A nanobody against a Peptacetobacter hiranonis helix-turn-helix protein

The binder covers a mostly helical surface of its target, a DNA-binding helix-turn-helix protein from Peptacetobacter hiranonis. Exposed hydrophobic side chains lie among polar and charged ones, with short loops at the edges. All structures and binding outcomes here are computer predictions, and none is measured.

Target sequence: MEVQILKNEKLKRLRLRNGFTQESLANKANMKPSTYVKKENGITKFTVEEAFIISQILGCRIEDIFLNTKQPNGYKKEGN

Starting nanobody (VHH), numbered sequentially along the chain: QVQLVESGGGLVQAGGSLRLSCAASGRGFSDYSFGWFRQAPGKERDIVAAIMWIGGRTYYADSVKGRFTISRDNAKNTVYLQMNSLKPEDTAVYYCNAVNVGGPNSPVSDSWGQGTQVTVSS

Modelled complex:
Amino acid sequence: MEVQILKNEKLKRLRLRNGFTQESLANKANMKPSTYVKKENGITKFTVEEAFIISQILGCRIEDIFLNTKQPNGYKKEGN
Amino acid sequence: QVQLVESGGGLVQAGGSLRLSCAASGRGFSDYSFGWFRQAPGKERDIVAAIMWIGGRTYYADSVKGRFTISRDNAKNTVYLQMNSLKPEDTAVYYCNAVNVGGPNSPVSDSWGQGTQVTVSS
């Protein structure tokens, strides 16, 4: 099955607005930078725990951490 | 650090109500954001509701919107989850999680409770 990978542009804007690089946000959230980069780029999905933590750091909605489009594979959006 | 103890779970008929409590001990309750998570047997843990330390904004999973309400009482260092119109699919162990963002140069810290069982019979 082919997975359509969609970058999370809203999360990227929120991160930049809050003054974080991908590395510095990853470190703040206790994540490896390479893991964070893959998840922001939609290659892998944030866990609900990670989404909660990142939303607290950025002062944004948890939904903003999840991709806002359909996900043909992996995480379901029921936990927005 | 904060220590969390959940309570208020139990057996209830579908359509019924329960109120879960998450009692926090330790310093800085008002600096924490709190989340209620749940895990049914054989499933991944999922987020149910959260209450933010900034501005008191709340979050609800679509499956519980309009039925569940999260609240906090800073005087009692306690977070609540009011669960109304319960359904069998709400059956799970419910966990409280507390997150302290901390200062700009510190990693986030978080703490978990041990969980409380909620069972909704049809």
């Amino acid at each position: 099955m082919e997975v359509q990978i969609l970058k999370n542009e809203k999360l990227k804007r929120l991160r930049l607005r809050n003054g974080f690089t991908q590395e510095s946000l990853a470190n703040k959230a206790n994540m490896k930078p390479s893991t964070y980069v893959k998840k922001e780029n939609g290659i892998t999905k944030f866990t609900v725990e990670e989404a909660f933590i990142i939303s607290q750091i950025l002062g944004c909605r948890i939904e903003d951490i999840f991709l806002n489009t359909k996900q043909p594979n992996g995480y379901k959006k029921e936990g927005n | 650090q904060v220590q969390l103890v959940e309570s208020g779970g139990g057996l209830v008929q579908a359509g019924g109500s329960l109120r879960l409590s998450c009692a926090a001990s330790g310093r800085g309750f008002s600096d924490y954001s709190f989340g209620w998570f749940r895990q049914a047997p054989g499933k991944e843990r999922d987020i149910v509701a959260a209450i933010m330390w900034i501005g008191g904004r709340t979050y609800y999973a679509d499956s519980v919107k309009g039925r569940f309400t999260i609240s906090r009482d800073n005087a009692k260092n306690t977070v609540y989850l009011q669960m109304n119109s319960l359904k069998p699919e709400d059956t799970a162990v419910y966990y409280c999680n507390a997150v302290n963002v901390g200062g700009p140069n510190s990693p986030v810290s978080d703490s978990w409770g041990q969980g409380t069982q909620v069972t909704v019979s049809s």

At the start, the binder's Ser33, Phe37, Ile47, Ala50 and Val99 gather around target Phe52. Binder Tyr59 rests on target Ile62 and Glu63, while CDR3 makes backbone hydrogen bonds with target Lys28 and Asn30. Each mutant is built on and compared with the reference, the best design so far. Mutations always refer to the binder.

Mutant 1. With p.Gly35Leu in CDR1, predicted binding gets much worse. Gly35 only grazes target Phe52, and the leucine version has no reliable pose. There is probably too little room for a large side chain here. The reference keeps glycine.

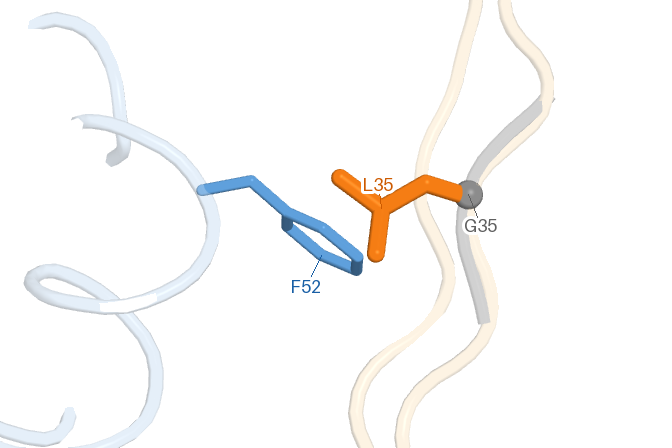
The p.Gly35Leu mutant is overlaid on the earlier pose near target Phe52, with the old side chain gray, the new one orange and target residues blue. Each close-up shows one of several predicted models, with close polar atoms joined by dashes; the text goes by what most predictions agree on, which may be fewer bonds.

Mutant 2. The p.Gly56Asn and p.Asp110Ile variant is predicted to be better able to bind the target. Position 56, in CDR2, makes no lasting contact as either residue. In CDR3, Asp110 hardly reaches target Ile53, whereas isoleucine packs against it, although binder Val108 stops packing on target Lys28. A hydrocarbon plausibly suits Ile53 better than a carboxylate does, but the mutations are not tested separately. Both enter the reference.

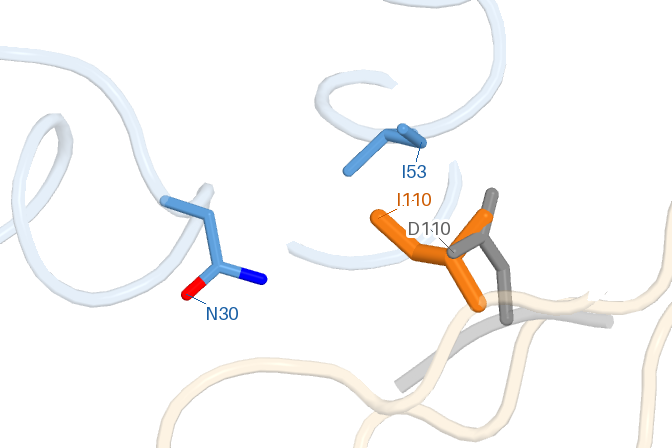
The p.Asp110Ile site is shown with target Asn30 and Ile53.

Mutant 3. Carrying p.Ser106Thr in CDR3, the binder forms a predicted interaction that roughly matches that of the reference. Either residue hydrogen-bonds to target Lys28 through its backbone, which may explain why the added methyl matters little. Binder Val108 regains its packing on Lys28, to no evident benefit. Serine stays.

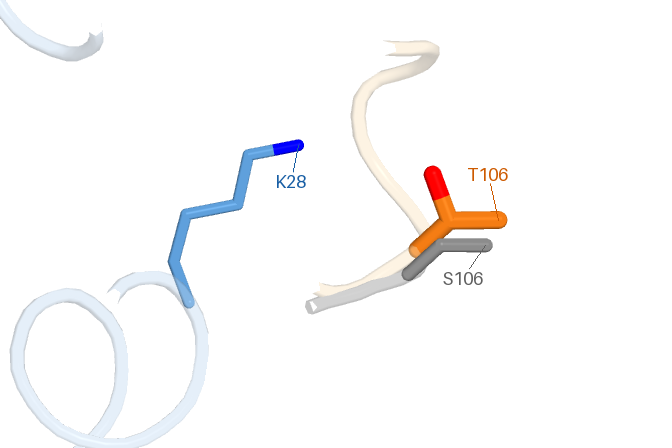
The p.Ser106Thr site is shown with target Lys28.

Mutant 4. In the p.Pro107Glu variant, the modelled interaction is greatly weakened. This CDR3 proline lightly touches target Asn27, Lys28 and Asn30, and glutamate leaves the binder without a dependable pose. The ring may brace the neighbouring backbone for hydrogen bonding, something a flexible acidic residue would do poorly even with a lysine nearby. Proline is retained.

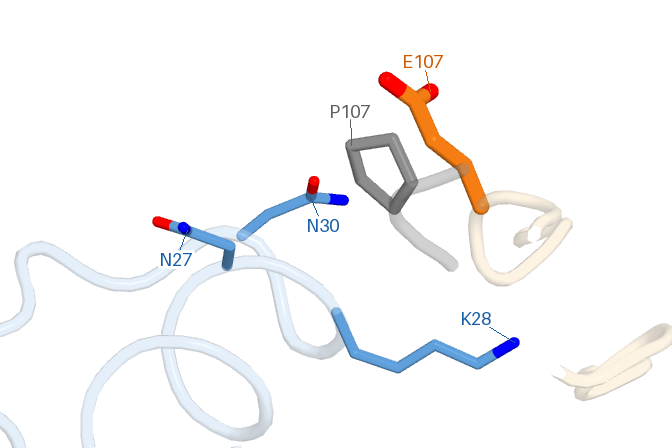
The p.Pro107Glu site is shown with target Asn27, Lys28 and Asn30.

Mutant 5. When it comes to p.Ala50Pro in CDR2, predicted binding gets worse. Proline packs against target Phe52 as alanine does, but the binder's framework Phe37 loses contact with target Glu49. Being bulkier and lacking an amide hydrogen, proline may distort the strand that carries it. The reference is unchanged.

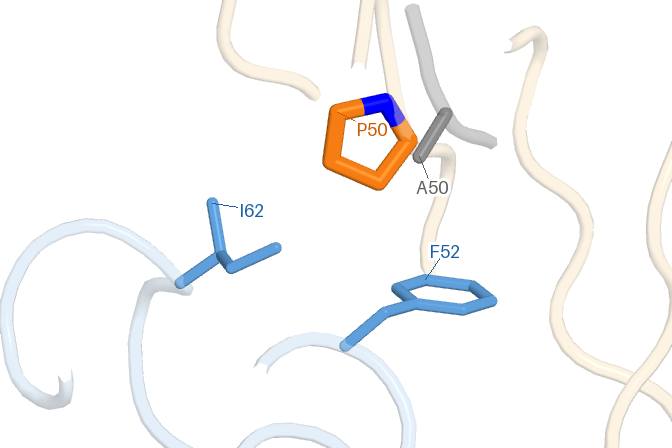
The p.Ala50Pro site is shown with target Phe52 and Ile62.

Mutant 6. The p.Tyr59Leu mutation is expected to leave the binder less able to bind. The CDR2 tyrosine lies against target Ile62 and Glu63, while the leucine mutant cannot be placed with confidence. A broad ring with a polar tip probably suits this mixed hydrophobic and acidic patch better than a shorter aliphatic group. Tyrosine stays.

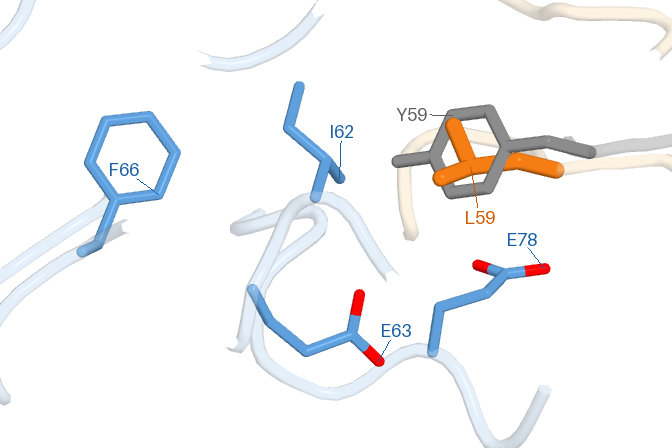
The p.Tyr59Leu site is shown with target Ile62, Glu63, Phe66 and Glu78.

Mutant 7. Carrying p.Phe34Gly in CDR1, the binder has a weaker predicted interaction than the reference. Both residues only skim target Phe52. Elsewhere, binder Met52 gains packing on target Gln56 and binder Val108 on target Lys28, so the contacts do not explain the decline. This position usually faces a nanobody's core, and removing the ring may loosen the fold. The mutation is dropped.

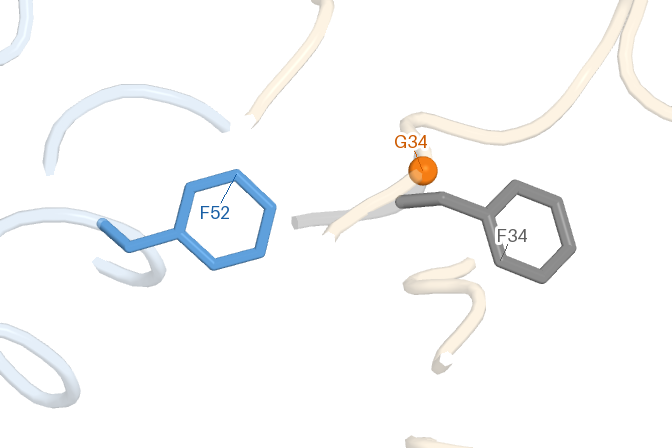
The p.Phe34Gly site is shown with target Phe52.

Mutant 8. In the p.Gly102Ala variant, the computed interaction is weakened. The CDR3 glycine has only marginal contact with target Lys28. Alanine makes a backbone hydrogen bond to it, but neighbouring binder Val101 loses its own. The exchange suggests a shifted loop, perhaps because alanine allows fewer backbone angles. Glycine is kept.

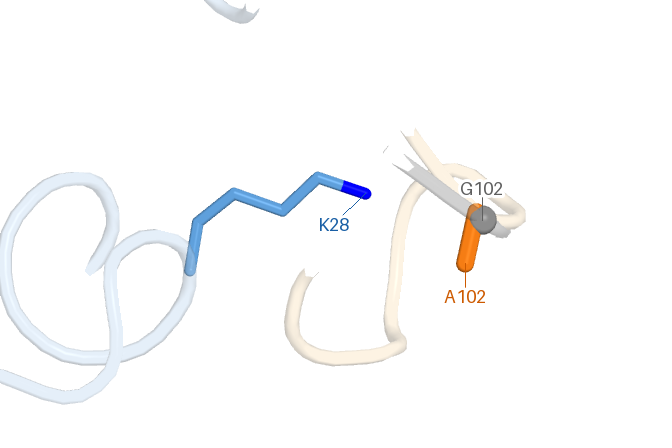
The p.Gly102Ala site is shown with target Lys28.

Mutant 9. For p.Met52Phe in CDR2, predicted binding gets worse. The binder's methionine packs against the target's Phe52, and replacing it yields no trustworthy pose. A rigid aromatic ring may crowd a space to which a flexible chain can adapt. The reference is unchanged.

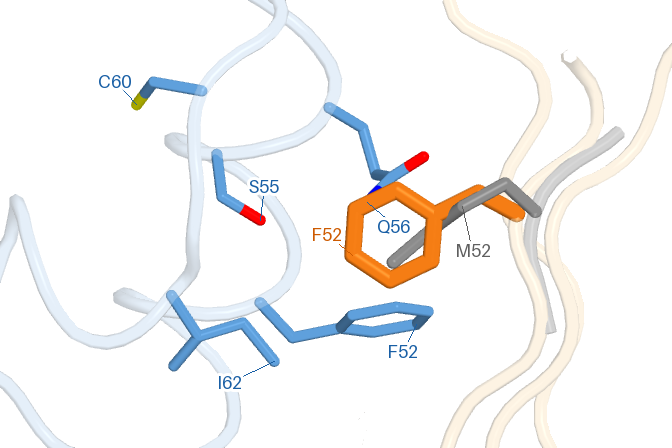
The p.Met52Phe site is shown with target Phe52, Ser55, Gln56, Cys60 and Ile62.

Mutant 10. The p.Gly35Met and p.Pro104Trp variant is predicted to be far less able to bind. Gly35 in CDR1 brushes target Phe52, and Pro104 in CDR3 brushes target Lys28. With both enlarged, no reliable pose emerges. Crowding at position 35 would agree with mutant 1, but the tryptophan may also contribute. Neither is carried forward.

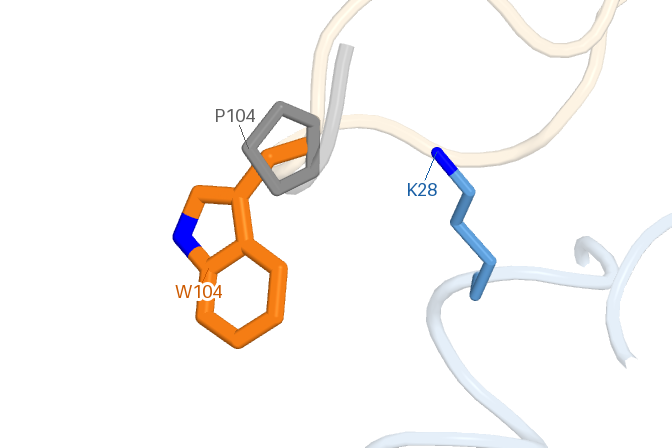
The mutant is overlaid on the earlier pose, showing p.Pro104Trp with target Lys28.

Mutant 11. Carrying p.Ser33Arg in CDR1, the binder is expected to bind about as well as the reference. Arginine keeps serine's packing on target Gln56 but loses its hydrogen bond there. Meanwhile, the backbones of binder Ile51 and Trp53 hydrogen-bond to Gln56, and binder Ile54 packs on target Gly59. These gains may offset the loss. Serine remains.

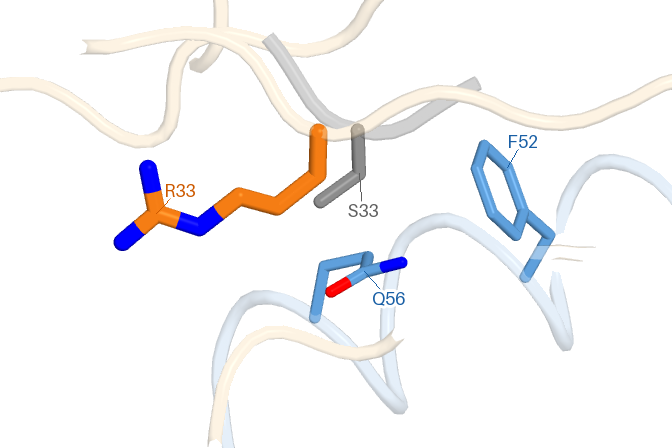
The p.Ser33Arg site is shown with target Phe52 and Gln56.

Mutant 12. In the p.Gly103Pro variant, the modelled interaction is strengthened. This CDR3 position keeps its backbone hydrogen bond to target Lys28, and binder Val108 recovers its packing on that lysine. The same recovery brings no gain in mutants 3 and 7, so a likelier explanation is that proline stiffens the loop in a useful shape. This becomes the reference.

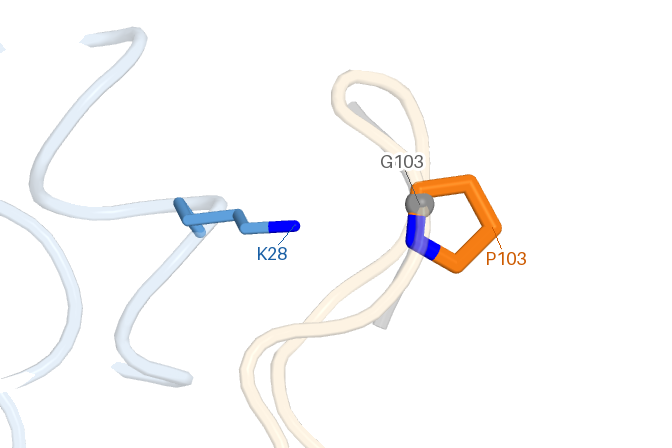
The p.Gly103Pro site is shown with target Lys28.

Mutant 13. With p.Gly35Arg and p.Arg57Asp, predicted binding gets much worse. In the reference, Gly35 just reaches target Phe52, and Arg57 in CDR2 grazes target Gly59 and Cys60. The mutant has no convincing pose. Bulk and charge at position 35 are plausible causes, though their effect cannot be separated from the charge reversal at 57. Both are discarded.

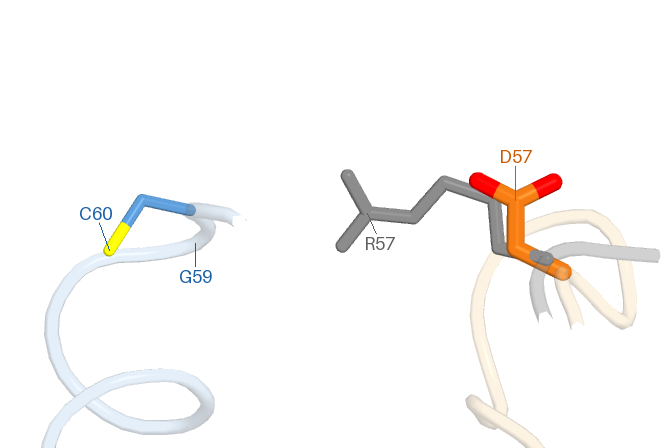
The mutant is overlaid on the earlier pose, showing p.Arg57Asp with target Gly59 and Cys60.

Mutant 14. The p.Ser106Thr mutation, now in the loop containing Pro103, is predicted to leave the binder about as able to bind. The backbone hydrogen bond from position 106 to target Lys28 persists. Binder Val108 loses its backbone bond to target Asn30, apparently at little cost. The reference keeps serine.

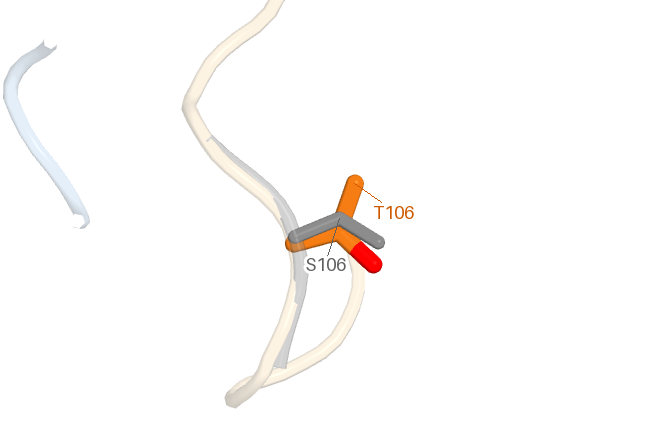
The p.Ser106Thr site is shown with no target residue close enough to draw.

Mutant 15. Carrying p.Met52Ser, the binder forms a stronger predicted interaction than the reference. Methionine, which in this reference packs on target Ile62, gives way to a serine that hydrogen-bonds to target Gln56. Binder Arg57 gains a hydrogen bond to the backbone of target Cys60, while binder Val99 loses its packing on Gln56. Together with mutant 9, this suggests that a small polar residue lets CDR2 settle more comfortably. The mutation is adopted.

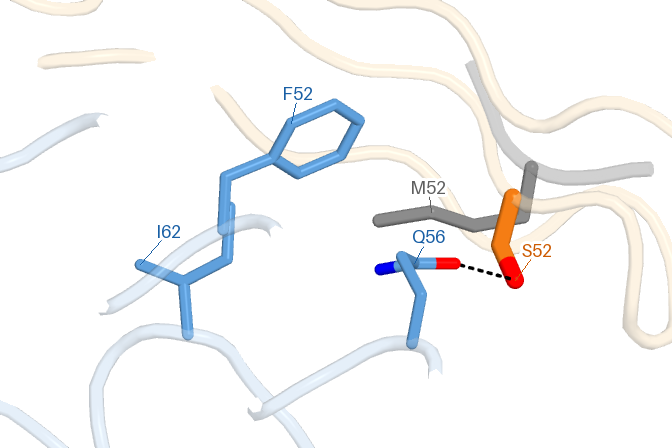
The p.Met52Ser site is shown with target Phe52, Gln56 and Ile62.

Mutant 16. In the p.Ile54Asn variant, the computed interaction is strengthened. The CDR2 isoleucine makes glancing contact with target Gln56 and Gly59, and asparagine has no persistent partner. Binder Arg57 now packs on target Cys60 and Arg61, while binder Ser52 loses its hydrogen bond to Gln56. The benefit seems indirect, perhaps because an exposed polar residue lets the loop adjust. This becomes the reference.

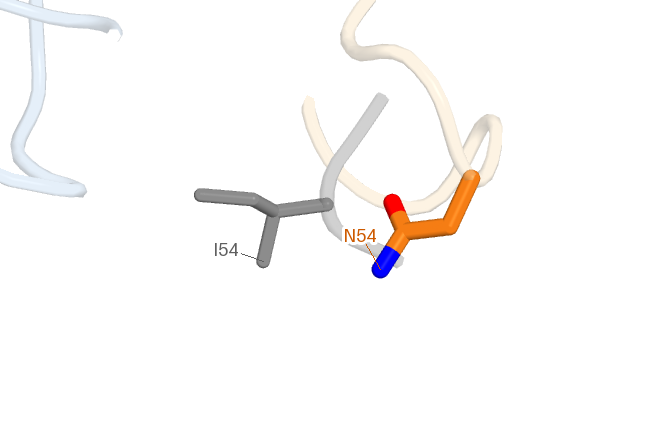
The p.Ile54Asn site is shown with the old binder overlaid on the new pose and no target residue close enough to draw.

Mutant 17. When it comes to p.Ala50Phe, predicted binding gets much worse. Alanine packs on target Phe52, and the new ring reaches both Phe52 and Gln56. Binder Val99 also regains Gln56, but binder Arg57 loses its packing on target Arg61 and binder Val108 on target Ile53. The larger residue may wedge the surfaces apart despite its local contacts. Alanine stays.

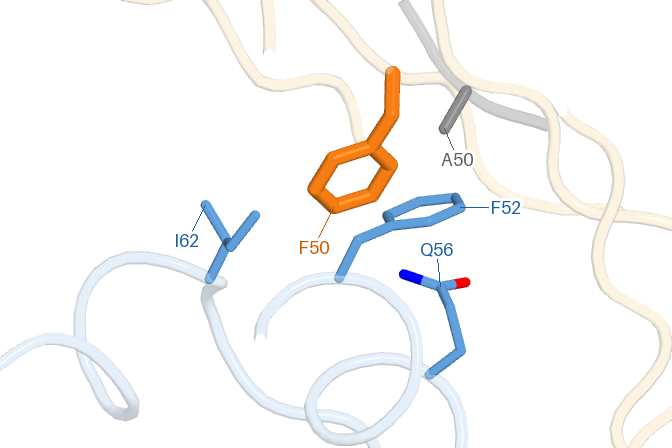
The p.Ala50Phe site is shown with target Phe52, Gln56 and Ile62.

Mutant 18. The p.Ser33Trp and p.Arg57Lys variant is expected to be far less able to bind. Ser33 packs on target Phe52 and Gln56 and hydrogen-bonds to the latter, while Arg57 lies against target Cys60 and Arg61. The mutant cannot be placed reliably. Tryptophan may be too broad where flexible arginine is tolerated, or lysine may poorly replace the flat guanidinium group at 57. Neither is tested alone, and neither is kept.

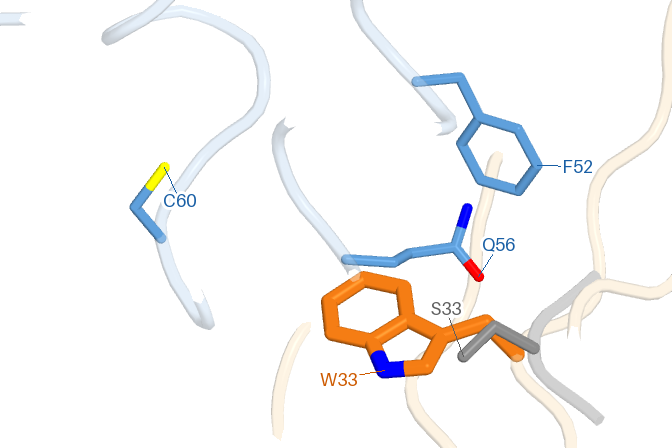
The p.Ser33Trp site is shown with target Phe52, Gln56 and Cys60.

Mutant 19. Carrying p.Ser106Thr alongside the remodelled CDR2, the binder forms a predicted interaction comparable to that of the reference. The backbone hydrogen bond to target Lys28 again survives, consistent with a contact that either side chain can support. Serine is retained.

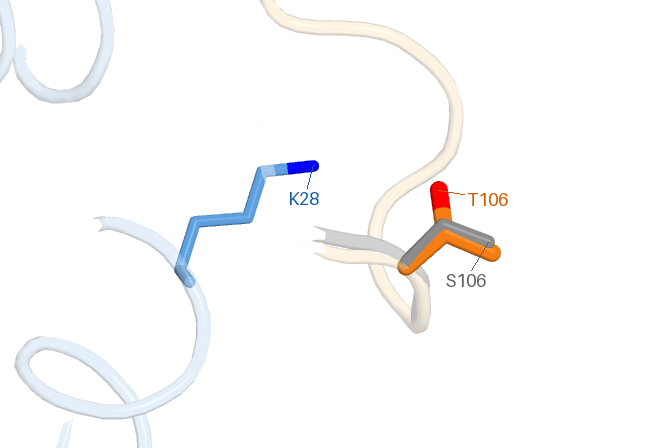
The p.Ser106Thr site is shown with target Lys28.

The best design overall is mutant 16, which combines p.Met52Ser, p.Ile54Asn, p.Gly56Asn, p.Gly103Pro and p.Asp110Ile. Its interface is modelled with confidence, and its predicted binding is far better than that of the starting nanobody.

Final sequence: QVQLVESGGGLVQAGGSLRLSCAASGRGFSDYSFGWFRQAPGKERDIVAAISWNGNRTYYADSVKGRFTISRDNAKNTVYLQMNSLKPEDTAVYYCNAVNVGPPNSPVSISWGQGTQVTVSS

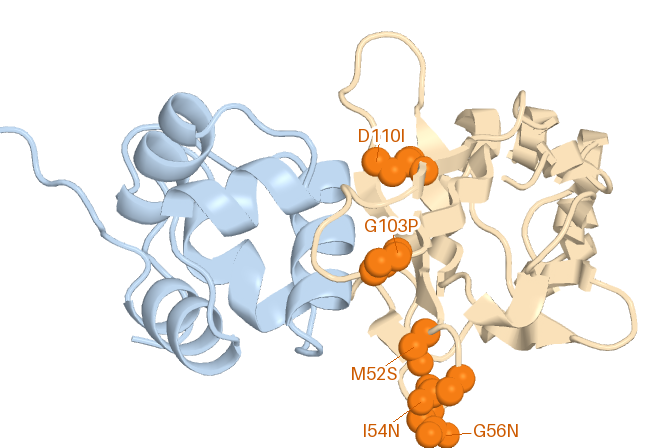
The whole final complex is shown with the target pale blue, the binder pale orange and side chains that differ from the start as orange spheres.

Against this target, the predictions favor a close fit around its Phe52. Binder Phe37, Ile47 and Val99 supply hydrophobic packing, with Phe37 also covering target Val48 and Glu49 and binder Trp112 meeting Glu49. Nearby, small residues are preferred: Gly35, Ala50 and Ser52. Binder Ser33 hydrogen-bonds to target Gln56, though arginine is tolerated there.

Along target Lys28 and Asn30, the predictions favor a CDR3 shaped for backbone hydrogen bonding, with Gly102, Pro103, Pro107 and either serine or threonine at 106. Aliphatic binder residues Val101, Val108 and Ile110 cover target Ile53 and Ile57, although Ile110 is only tested together with Asn56. At the other edge, the favored design has aromatic Tyr59 over target Ile62 and Glu63, long Arg57 against target Cys60 and Arg61, and polar Asn54 free of steady contact.

The changes to avoid, by these predictions, are bulk at binder positions 35, 50 and 52, proline at 50, glycine at 34, leucine at 59, alanine at 102 and glutamate at 107. Added local contacts are not enough when the fit of the surrounding interface suffers.